# A nanobody against an archaeal MobA-like protein

A glutamate projects from a helix of the target, an archaeal MobA-like NTP transferase domain-containing protein, and meets a lysine on the starting nanobody. All structures and binding effects described here are computed, and none is measured.

Target sequence: MVGLVVLAGGQSRRMGQDKARMAGGIRRILTEAKAAGLTPRVVLAGPQPRGEEFEREGWTADADVVLNDPAHATCLHDVLVHVFNGDLPSVVLTPCDAVSIDREGFAELAAMPEGVPLDSSGRRQVLFSHIPEGWVAVPDAERRVEALFDELEDRPLESAADHLATANTPEELDAVRSRQQRGIERDGS

Starting nanobody: QLQLVETGGGLVKPGGSLRLSCVVSGFTVGDYPMAWVRQAPGKELEWVSTIVERLGLKYYEDSVRGRFTISTDNAKNTLYLQMSSLKPEDTAVYYCARQGGKIVYDLADLDPWGQGTQVTVSS

Backbone model:
């Protein structure tokens, strides 16, 4: 049994839109992960009262648990260290701006060996990792998010490798959707 | 009538251990998220730990992580907090409470509450 952790906190307001509410938002992500059989489904909502706002507005209907940031957390690194303390089951991570991933992609991530997936360009996508049961995120002195995942192995993906696209603006979202709608592979990456 | 009764508090030296118990009646402890909350003298309430037994999830405030363990026993309808490596800053009244919704850390969404048990860590 592999769960889901959605990373829905942070500074999306600099774009003038909340990434967690864009393109179906975390509601779409949670629905797709549920259809893939990922359980439990957990949302890391960001600072209070953001979790309460999501629940009231219906974004977390398919979530089992919603977590606001701990009071001391100042960045995603701090949140991940707090959450991954040895007490969670195996989970797939996903950022809230993951506009392309679907239930087949989540199923592939959950079925792959635990580790960090590589996208179609061969790049490590740490925020889509399949996390071992009981994982402890060891703090990084410079609080770099990527460093938390250094001990996890790289894992190639098959069809899901093309679905790890993220979008931070409506223009980026449109570009991602146009590319995927036409089925064009852009350079084997 | 919903009732939560905490026991197991007391005076302990730094580095010591205590186990708090919360006996629940009126509902099944494993069916709801359950929390421990504490209040040090003159301070605001502070969330300590939550368990969502149905989902196998446990969460801890960072200052107690690695020292405290939350658990349930459905046969006794009891919530526990095992505390070890106790420090003077752990001195507080400890409450158990039921979480009413999905939001962990929301002290306003806790109902019902127990009456509390005093833990004092002093040399």
């Amino acid at each position: 049994m592999v769960g889901l952790v959605v990373l829905a906190g942070g500074q999306s307001r600099r774009m003038g839109q909340d990434k967690a509410r864009m393109a179906g938002g975390i509601r779409r992500i949670l629905t797709e992960a549920k259809a893939a059989g990922l359980t439990p489904r957990v949302v890391l909502a960001g600072p209070q009262p953001r979790g309460e706002e999501f629940e009231r507005e219906g974004w977390t209907a398919d979530a089992d648990v919603v977590l606001n940031d701990p009071a001391h957390a100042t960045c995603l690194h701090d949140v991940l260290v707090h959450v991954f303390n040895g007490d969670l089951p195996s989970v797939v991570l996903t950022p809230c701006d993951a506009v392309s991933i679907d239930r087949e992609g989540f199923a592939e991530l959950a079925a792959m060996p635990e580790g960090v997936p590589l996208d179609s360009s061969g790049r490590r996508q740490v925020l889509f990792s399949h996390i071992p049961e009981g994982w402890v995120a060891v703090p990084d002195a410079e609080r770099r998010v990527e460093a938390l995942f250094d001990e996890l192995e790289d894992r190639p993906l098959e069809s899901a490798a093309d679905h790890l696209a993220t979008a931070n603006t409506p223009e980026e979202l449109d570009a991602v959707r146009s590319r995927q709608q036409r089925g064009i592979e852009r350079d084997g990456s | 009538q919903l009732q939560l009764v905490e026991t197991g508090g007391g005076l302990v030296k730094p580095g010591g251990s205590l186990r708090l118990s919360c006996v629940v009646s009126g509902f099944t402890v494993g069916d709801y998220p359950m929390a421990w909350v504490r209040q040090a003298p003159g301070k605001e309430l502070e969330w300590v730990s939550t368990i969502v037994e149905r989902l196998g999830l446990k969460y801890y405030e960072d200052s107690v992580r690695g020292r405290f363990t939350i658990s349930t026993d459905n046969a006794k309808n009891t919530l526990y907090l095992q505390m070890s490596s106790l420090k003077p800053e752990d001195t507080a009244v400890y409450y158990c409470a039921r979480q009413g919704g999905k939001i962990v850390y929301d002290l306003a969404d806790l109902d019902p509450w127990g009456q509390g048990t005093q833990v004092t860590v002093s040399s």

Numbering runs sequentially along each chain, with no antibody scheme. At the start, CDR3 residues K102 and V104 pair their backbones with target strand residue V66, and K102 makes a salt bridge to that glutamate, E55. From CDR2, L55 and L57 rest against target P40.

## CDR2 and the middle of CDR3

Engineered into the starting nanobody, E53D is predicted to preserve binding. Neither acid holds a steady contact with the target, so shortening the side chain probably has little to disturb. The binder keeps E53.

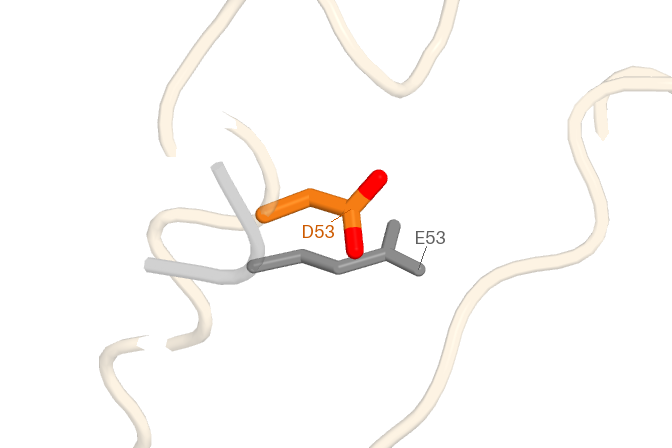
E53D, with the old side chain gray and the new one orange; target residues, blue in close-ups, are too distant to appear. These views use one predicted model apiece and draw its polar contacts as dashes; the discussion ignores those that don't recur across predictions.

The K102W mutant's modelled grip is far looser than before. Besides its salt bridge and backbone pairing, the lysine hydrogen-bonds to the backbone of target T60, A61 and A63. Tryptophan presumably cannot reproduce that network, and the mutant cannot be placed reliably on the target. Lysine stays.

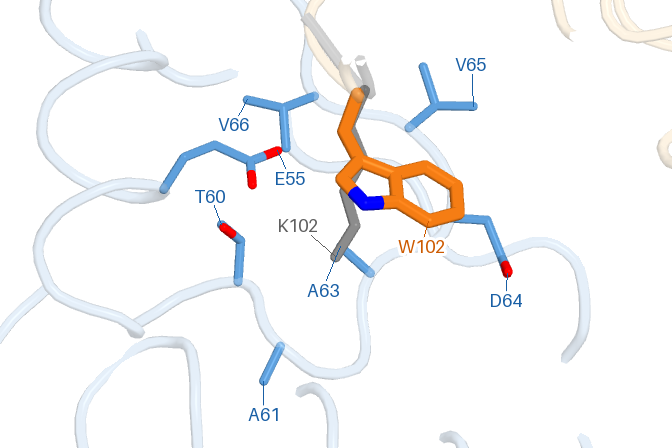
K102W beside target E55, T60, A61 and A63 through V66.

If the binder undergoes G56D, the complex is expected to form about as readily. Glycine only grazes target D87, and aspartate only grazes target P89, which suggests a peripheral position. The change is dropped.

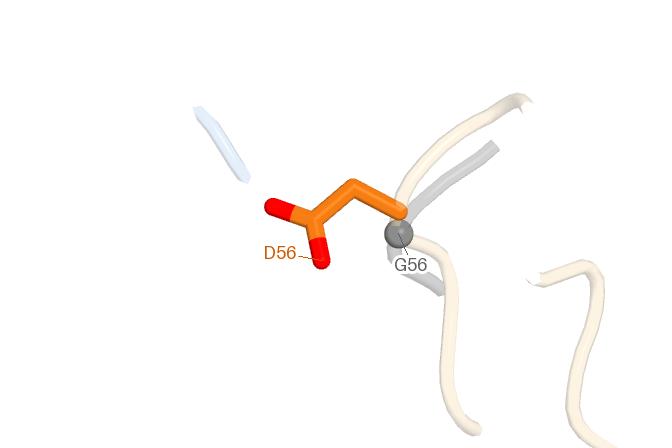
G56D, with no target residue near enough to draw.

Basically, V52I+I103T pushes predicted binding upward. In CDR2, I52 settles against target V65, which valine hardly reached. In CDR3, T103 keeps isoleucine's packing against target G51, E52 and V66 while adding hydrogen bonds to the G51 backbone and to E55. Binder K102 trades its salt bridge for a backbone hydrogen bond to target E55, and binder D109 now lies near that same acid.

A hydroxyl plausibly suits this polar helix, but the two changes arrive together, so neither can claim the gain alone. Both enter the best design so far.

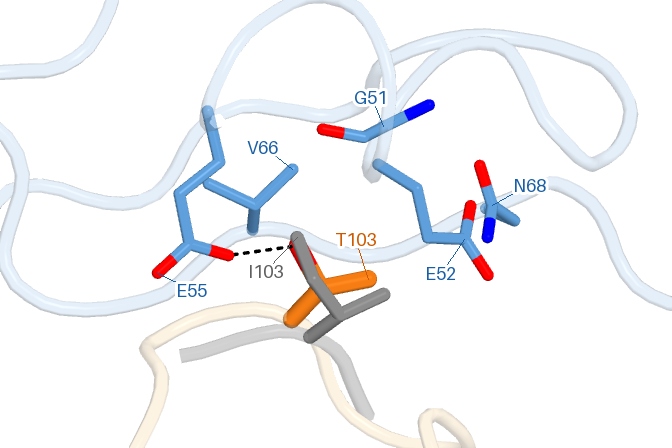
I103T among target G51, E52, E55, V66 and N68.

Built into this new design, L57M leaves computed binding about level. Leucine touches target P40 and P89, methionine touches P40 and V42, and binder Y105 picks up target L67. It looks like an even exchange of hydrophobic contacts, and leucine remains.

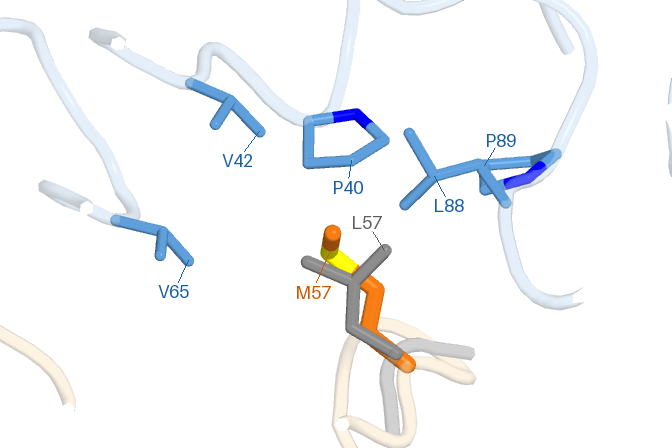
L57M with target P40, V42, V65, L88 and P89.

## CDR1 and CDR3 along the target's strand and helix

The P33F mutant's predicted grip is tighter than that of the best design so far. Proline has no steady target contact, whereas phenylalanine reaches from CDR1 to target V65. Binder K102 also gains packing against target V66, and binder D109 is no longer close to target E55. Covering a hydrophobic valine is a reasonable explanation, though removing proline could also affect the loop. F33 is carried forward.

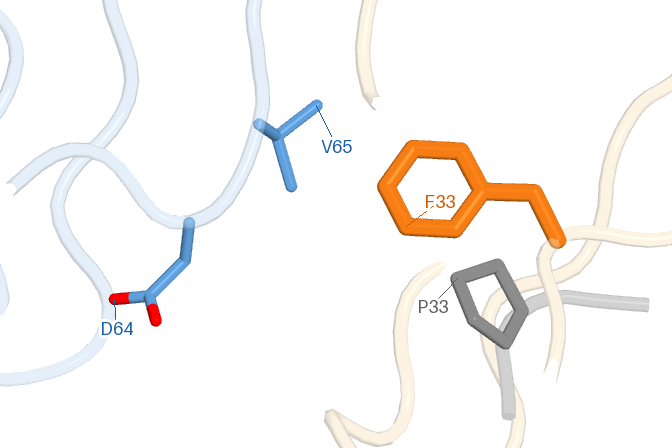
P33F next to target D64 and V65.

With Y105G, the complex is expected to form far more readily. Tyrosine lies against target N68 and D69 and hydrogen-bonds to H82, while glycine merely brushes target Q48. Binder D109 also returns to the vicinity of target E55. These contacts do not explain the gain; perhaps losing the ring, or gaining backbone freedom, helps CDR3 settle. G105 joins the best design so far.

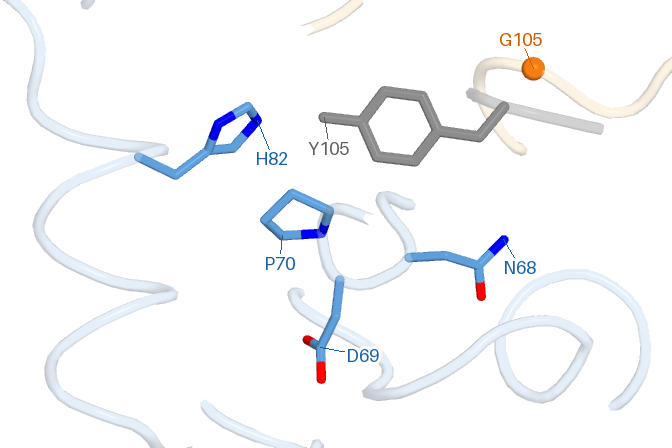
Y105G with target N68, D69, P70 and H82.

G101F pushes modelled binding sharply downward. Glycine sits just within reach of target E55, and the phenylalanine finds no lasting partner. Meanwhile, binder T103 loses its hydrogen bond to the target G51 backbone, so the ring may distort the loop. Binder D109 parting from target E55 evidently does not compensate, and glycine stays.

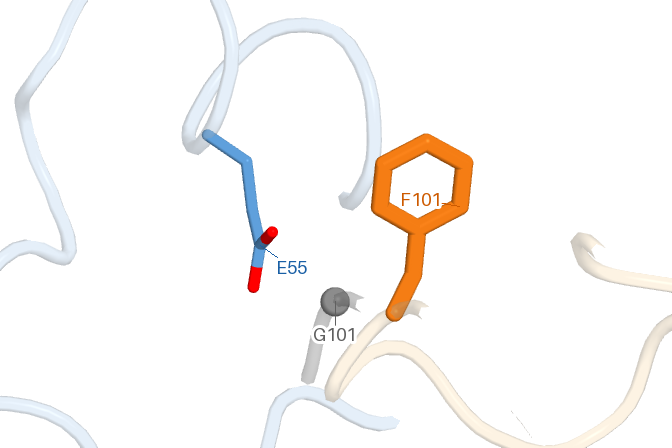
G101F near target E55.

Introduced into the best design so far, T103H greatly loosens predicted binding. Histidine still touches target E52 and V66 and finds a hydrogen bond to N68, but gives up threonine's bonds to G51 and E55. Binder K102 also loses its backbone bond to target E55, and binder D106 its packing against target E52. The ring is probably too large to sit against the helix as threonine does, and the change is discarded.

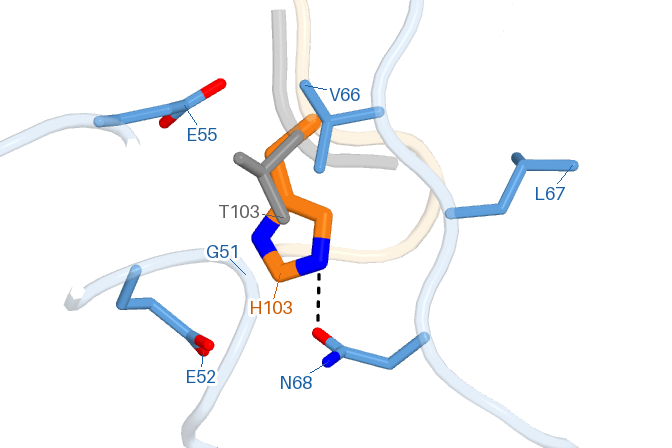
T103H amid target G51, E52, E55 and V66 through N68.

The F33A+D106N mutant's computed grip is neither appreciably tighter nor looser. Alanine loses contact with target V65, although binder I52, which had drifted off that valine, regains it. Asparagine keeps aspartate's packing against target E52 without the like charge, and binder R65 loses contact with target N85.

Gains and losses may cancel, or I52 may stand in for the missing ring; the pair cannot tell us which. Neither change is kept.

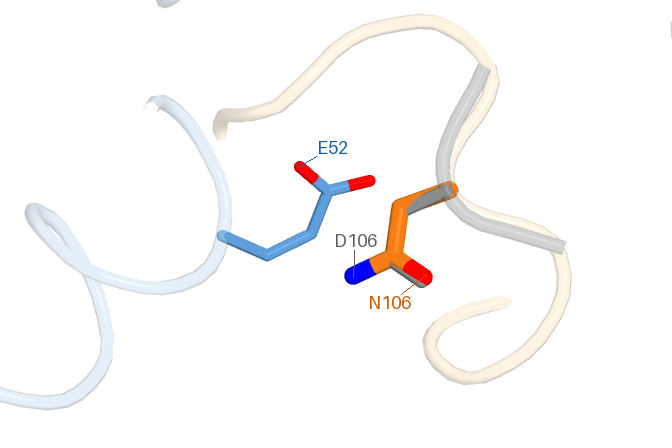
D106N beside target E52.

If the binder takes on D109N, the complex is predicted to form as readily as before. The change removes a negative charge near target E55, but asparagine makes no stable contact, and binder L57 slips off target P40. That repulsion seems to cost little, so D109 remains.

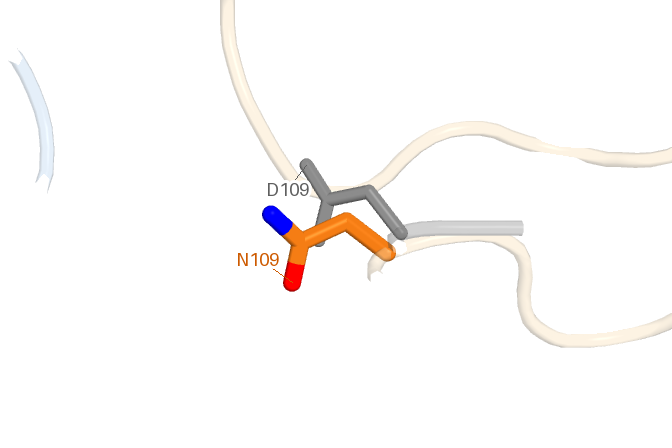
D109N, with no target residue within drawing range.

## CDR2 and CDR3 around target D64 to L67

L55Q+T103S drives predicted binding far downward. Glutamine retains leucine's contacts with target P40 and D64 and adds a hydrogen bond to D64. Serine preserves threonine's hydrogen bonds but no longer packs against target G51 or V66. Elsewhere, binder K102 loses its packing with target D64, while binder I52 gains target V65.

The missing threonine methyl could be responsible, as could a polar amide in place of leucine. Both changes are dropped, and the lesson is that an extra hydrogen bond does not guarantee a better design.

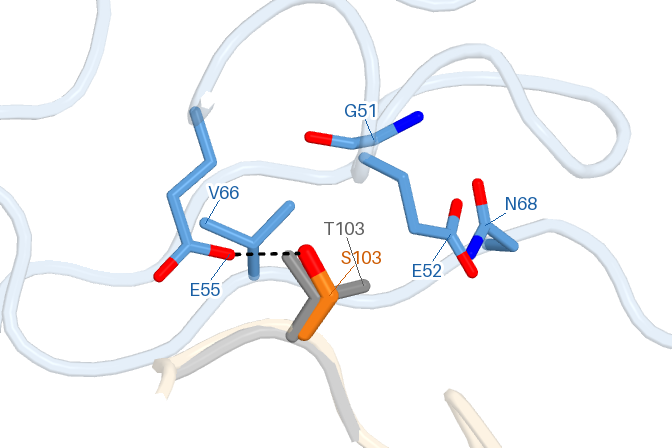
T103S with target G51, E52, E55, V66 and N68.

Engineered into the best design so far, V104F weakens modelled binding severely. Phenylalanine keeps the backbone pairing with target V66 and the contact with L67, and also reaches V65. However, binder Y59 leaves target V65 and bonds to H82, and binder T103 loses its bond to target G51. The larger side chain appears to win its contact by disturbing its neighbours. Valine stays.

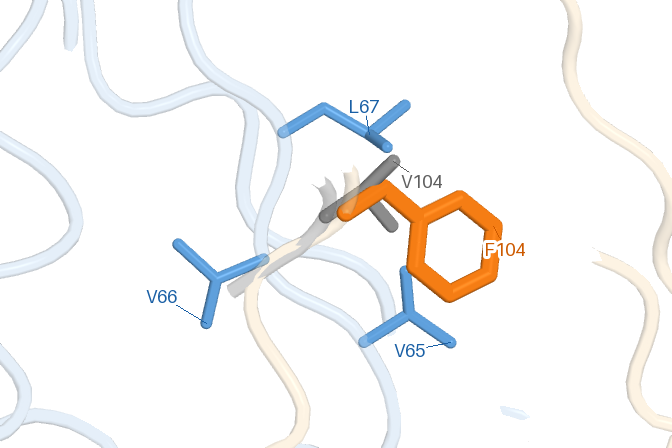
V104F against target V65, V66 and L67.

The R54S mutant's predicted grip is about the same as before. Arginine only skims target D64, and serine makes no persistent contact. Despite the opposite charges, there seems to be little interaction to lose. Binder L57 also loses target P40, and the change is not adopted.

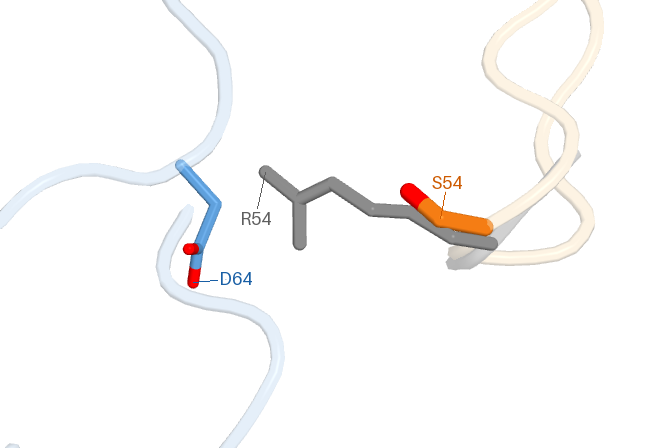
R54S near target D64.

With K102Y, the complex is expected to form about as readily, but in a different pose. Lysine pairs its backbone with target V66 and bonds to the loop at T60, A61 and A63. Tyrosine instead pairs with target N68, makes a backbone hydrogen bond to E52, and lies against G51, E52, V66 and L67.

Tyrosine apparently finds an alternative arrangement where tryptophan did not, so this tie does not show that a ring fits the lysine's site. The binder keeps K102.

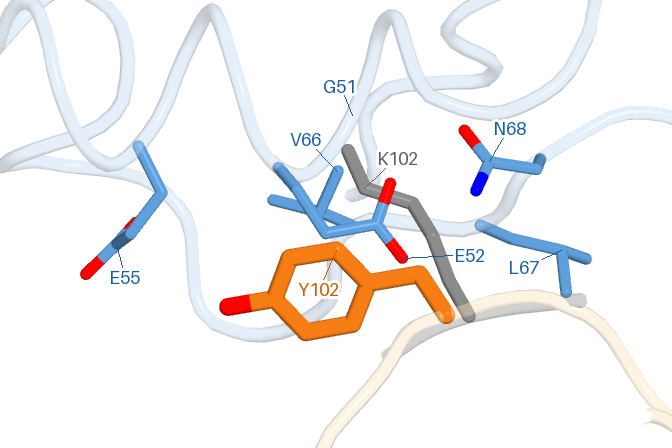
K102Y, with the old binder laid onto the new pose, beside target G51, E52, E55 and V66 through N68.

Basically, L57M, tried again in the current background, moves computed binding nowhere much. Both side chains touch target P40, and binder I52 regains target V65. Either hydrophobic residue seems adequate here, and leucine is retained.

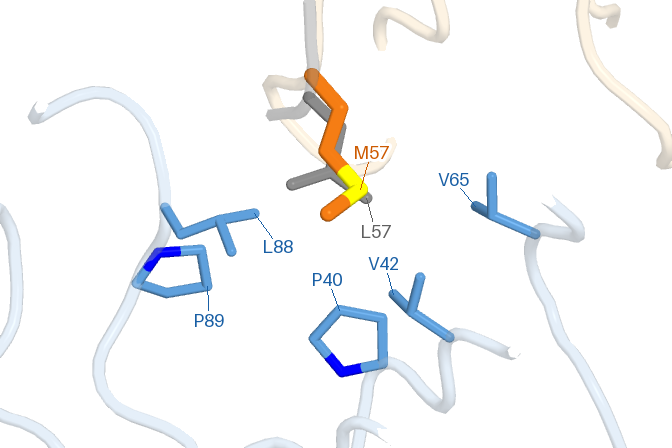
L57M alongside target P40, V42, V65, L88 and P89.

## The whole interface

The best design overall is P33F+V52I+I103T+Y105G. It is predicted to bind far better than the starting nanobody, and its interface is modelled with confidence.

Final sequence: QLQLVETGGGLVKPGGSLRLSCVVSGFTVGDYFMAWVRQAPGKELEWVSTIIERLGLKYYEDSVRGRFTISTDNAKNTLYLQMSSLKPEDTAVYYCARQGGKTVGDLADLDPWGQGTQVTVSS

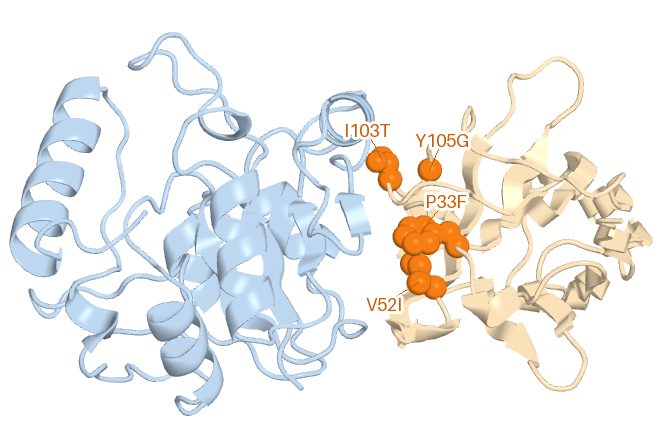
The final complex, with the target pale blue, the binder pale orange and side chains that differ from the start as orange spheres.

The predictions favor a CDR3 that pairs its backbone with target V66 while fitting closely against the helix bearing G51, E52 and E55. In this pose, that means lysine at binder position 102 to bond with the target's loop backbone, threonine at 103 for both hydrogen bonding and packing, and a compact valine at 104. Glycine is strongly preferred to the aromatics tried at flanking positions 101 and 105.

Around that core, the models favor hydrophobic cover for target V65, from binder F33 or possibly I52, and retain binder L55 and L57 over target P40. Changes at binder positions 53, 54 and 56 offer no predicted gain, nor does neutralizing D109. The main thing to avoid is added bulk at binder positions 101 to 104, where each ring tried either sharply weakens predicted binding or shifts the pose.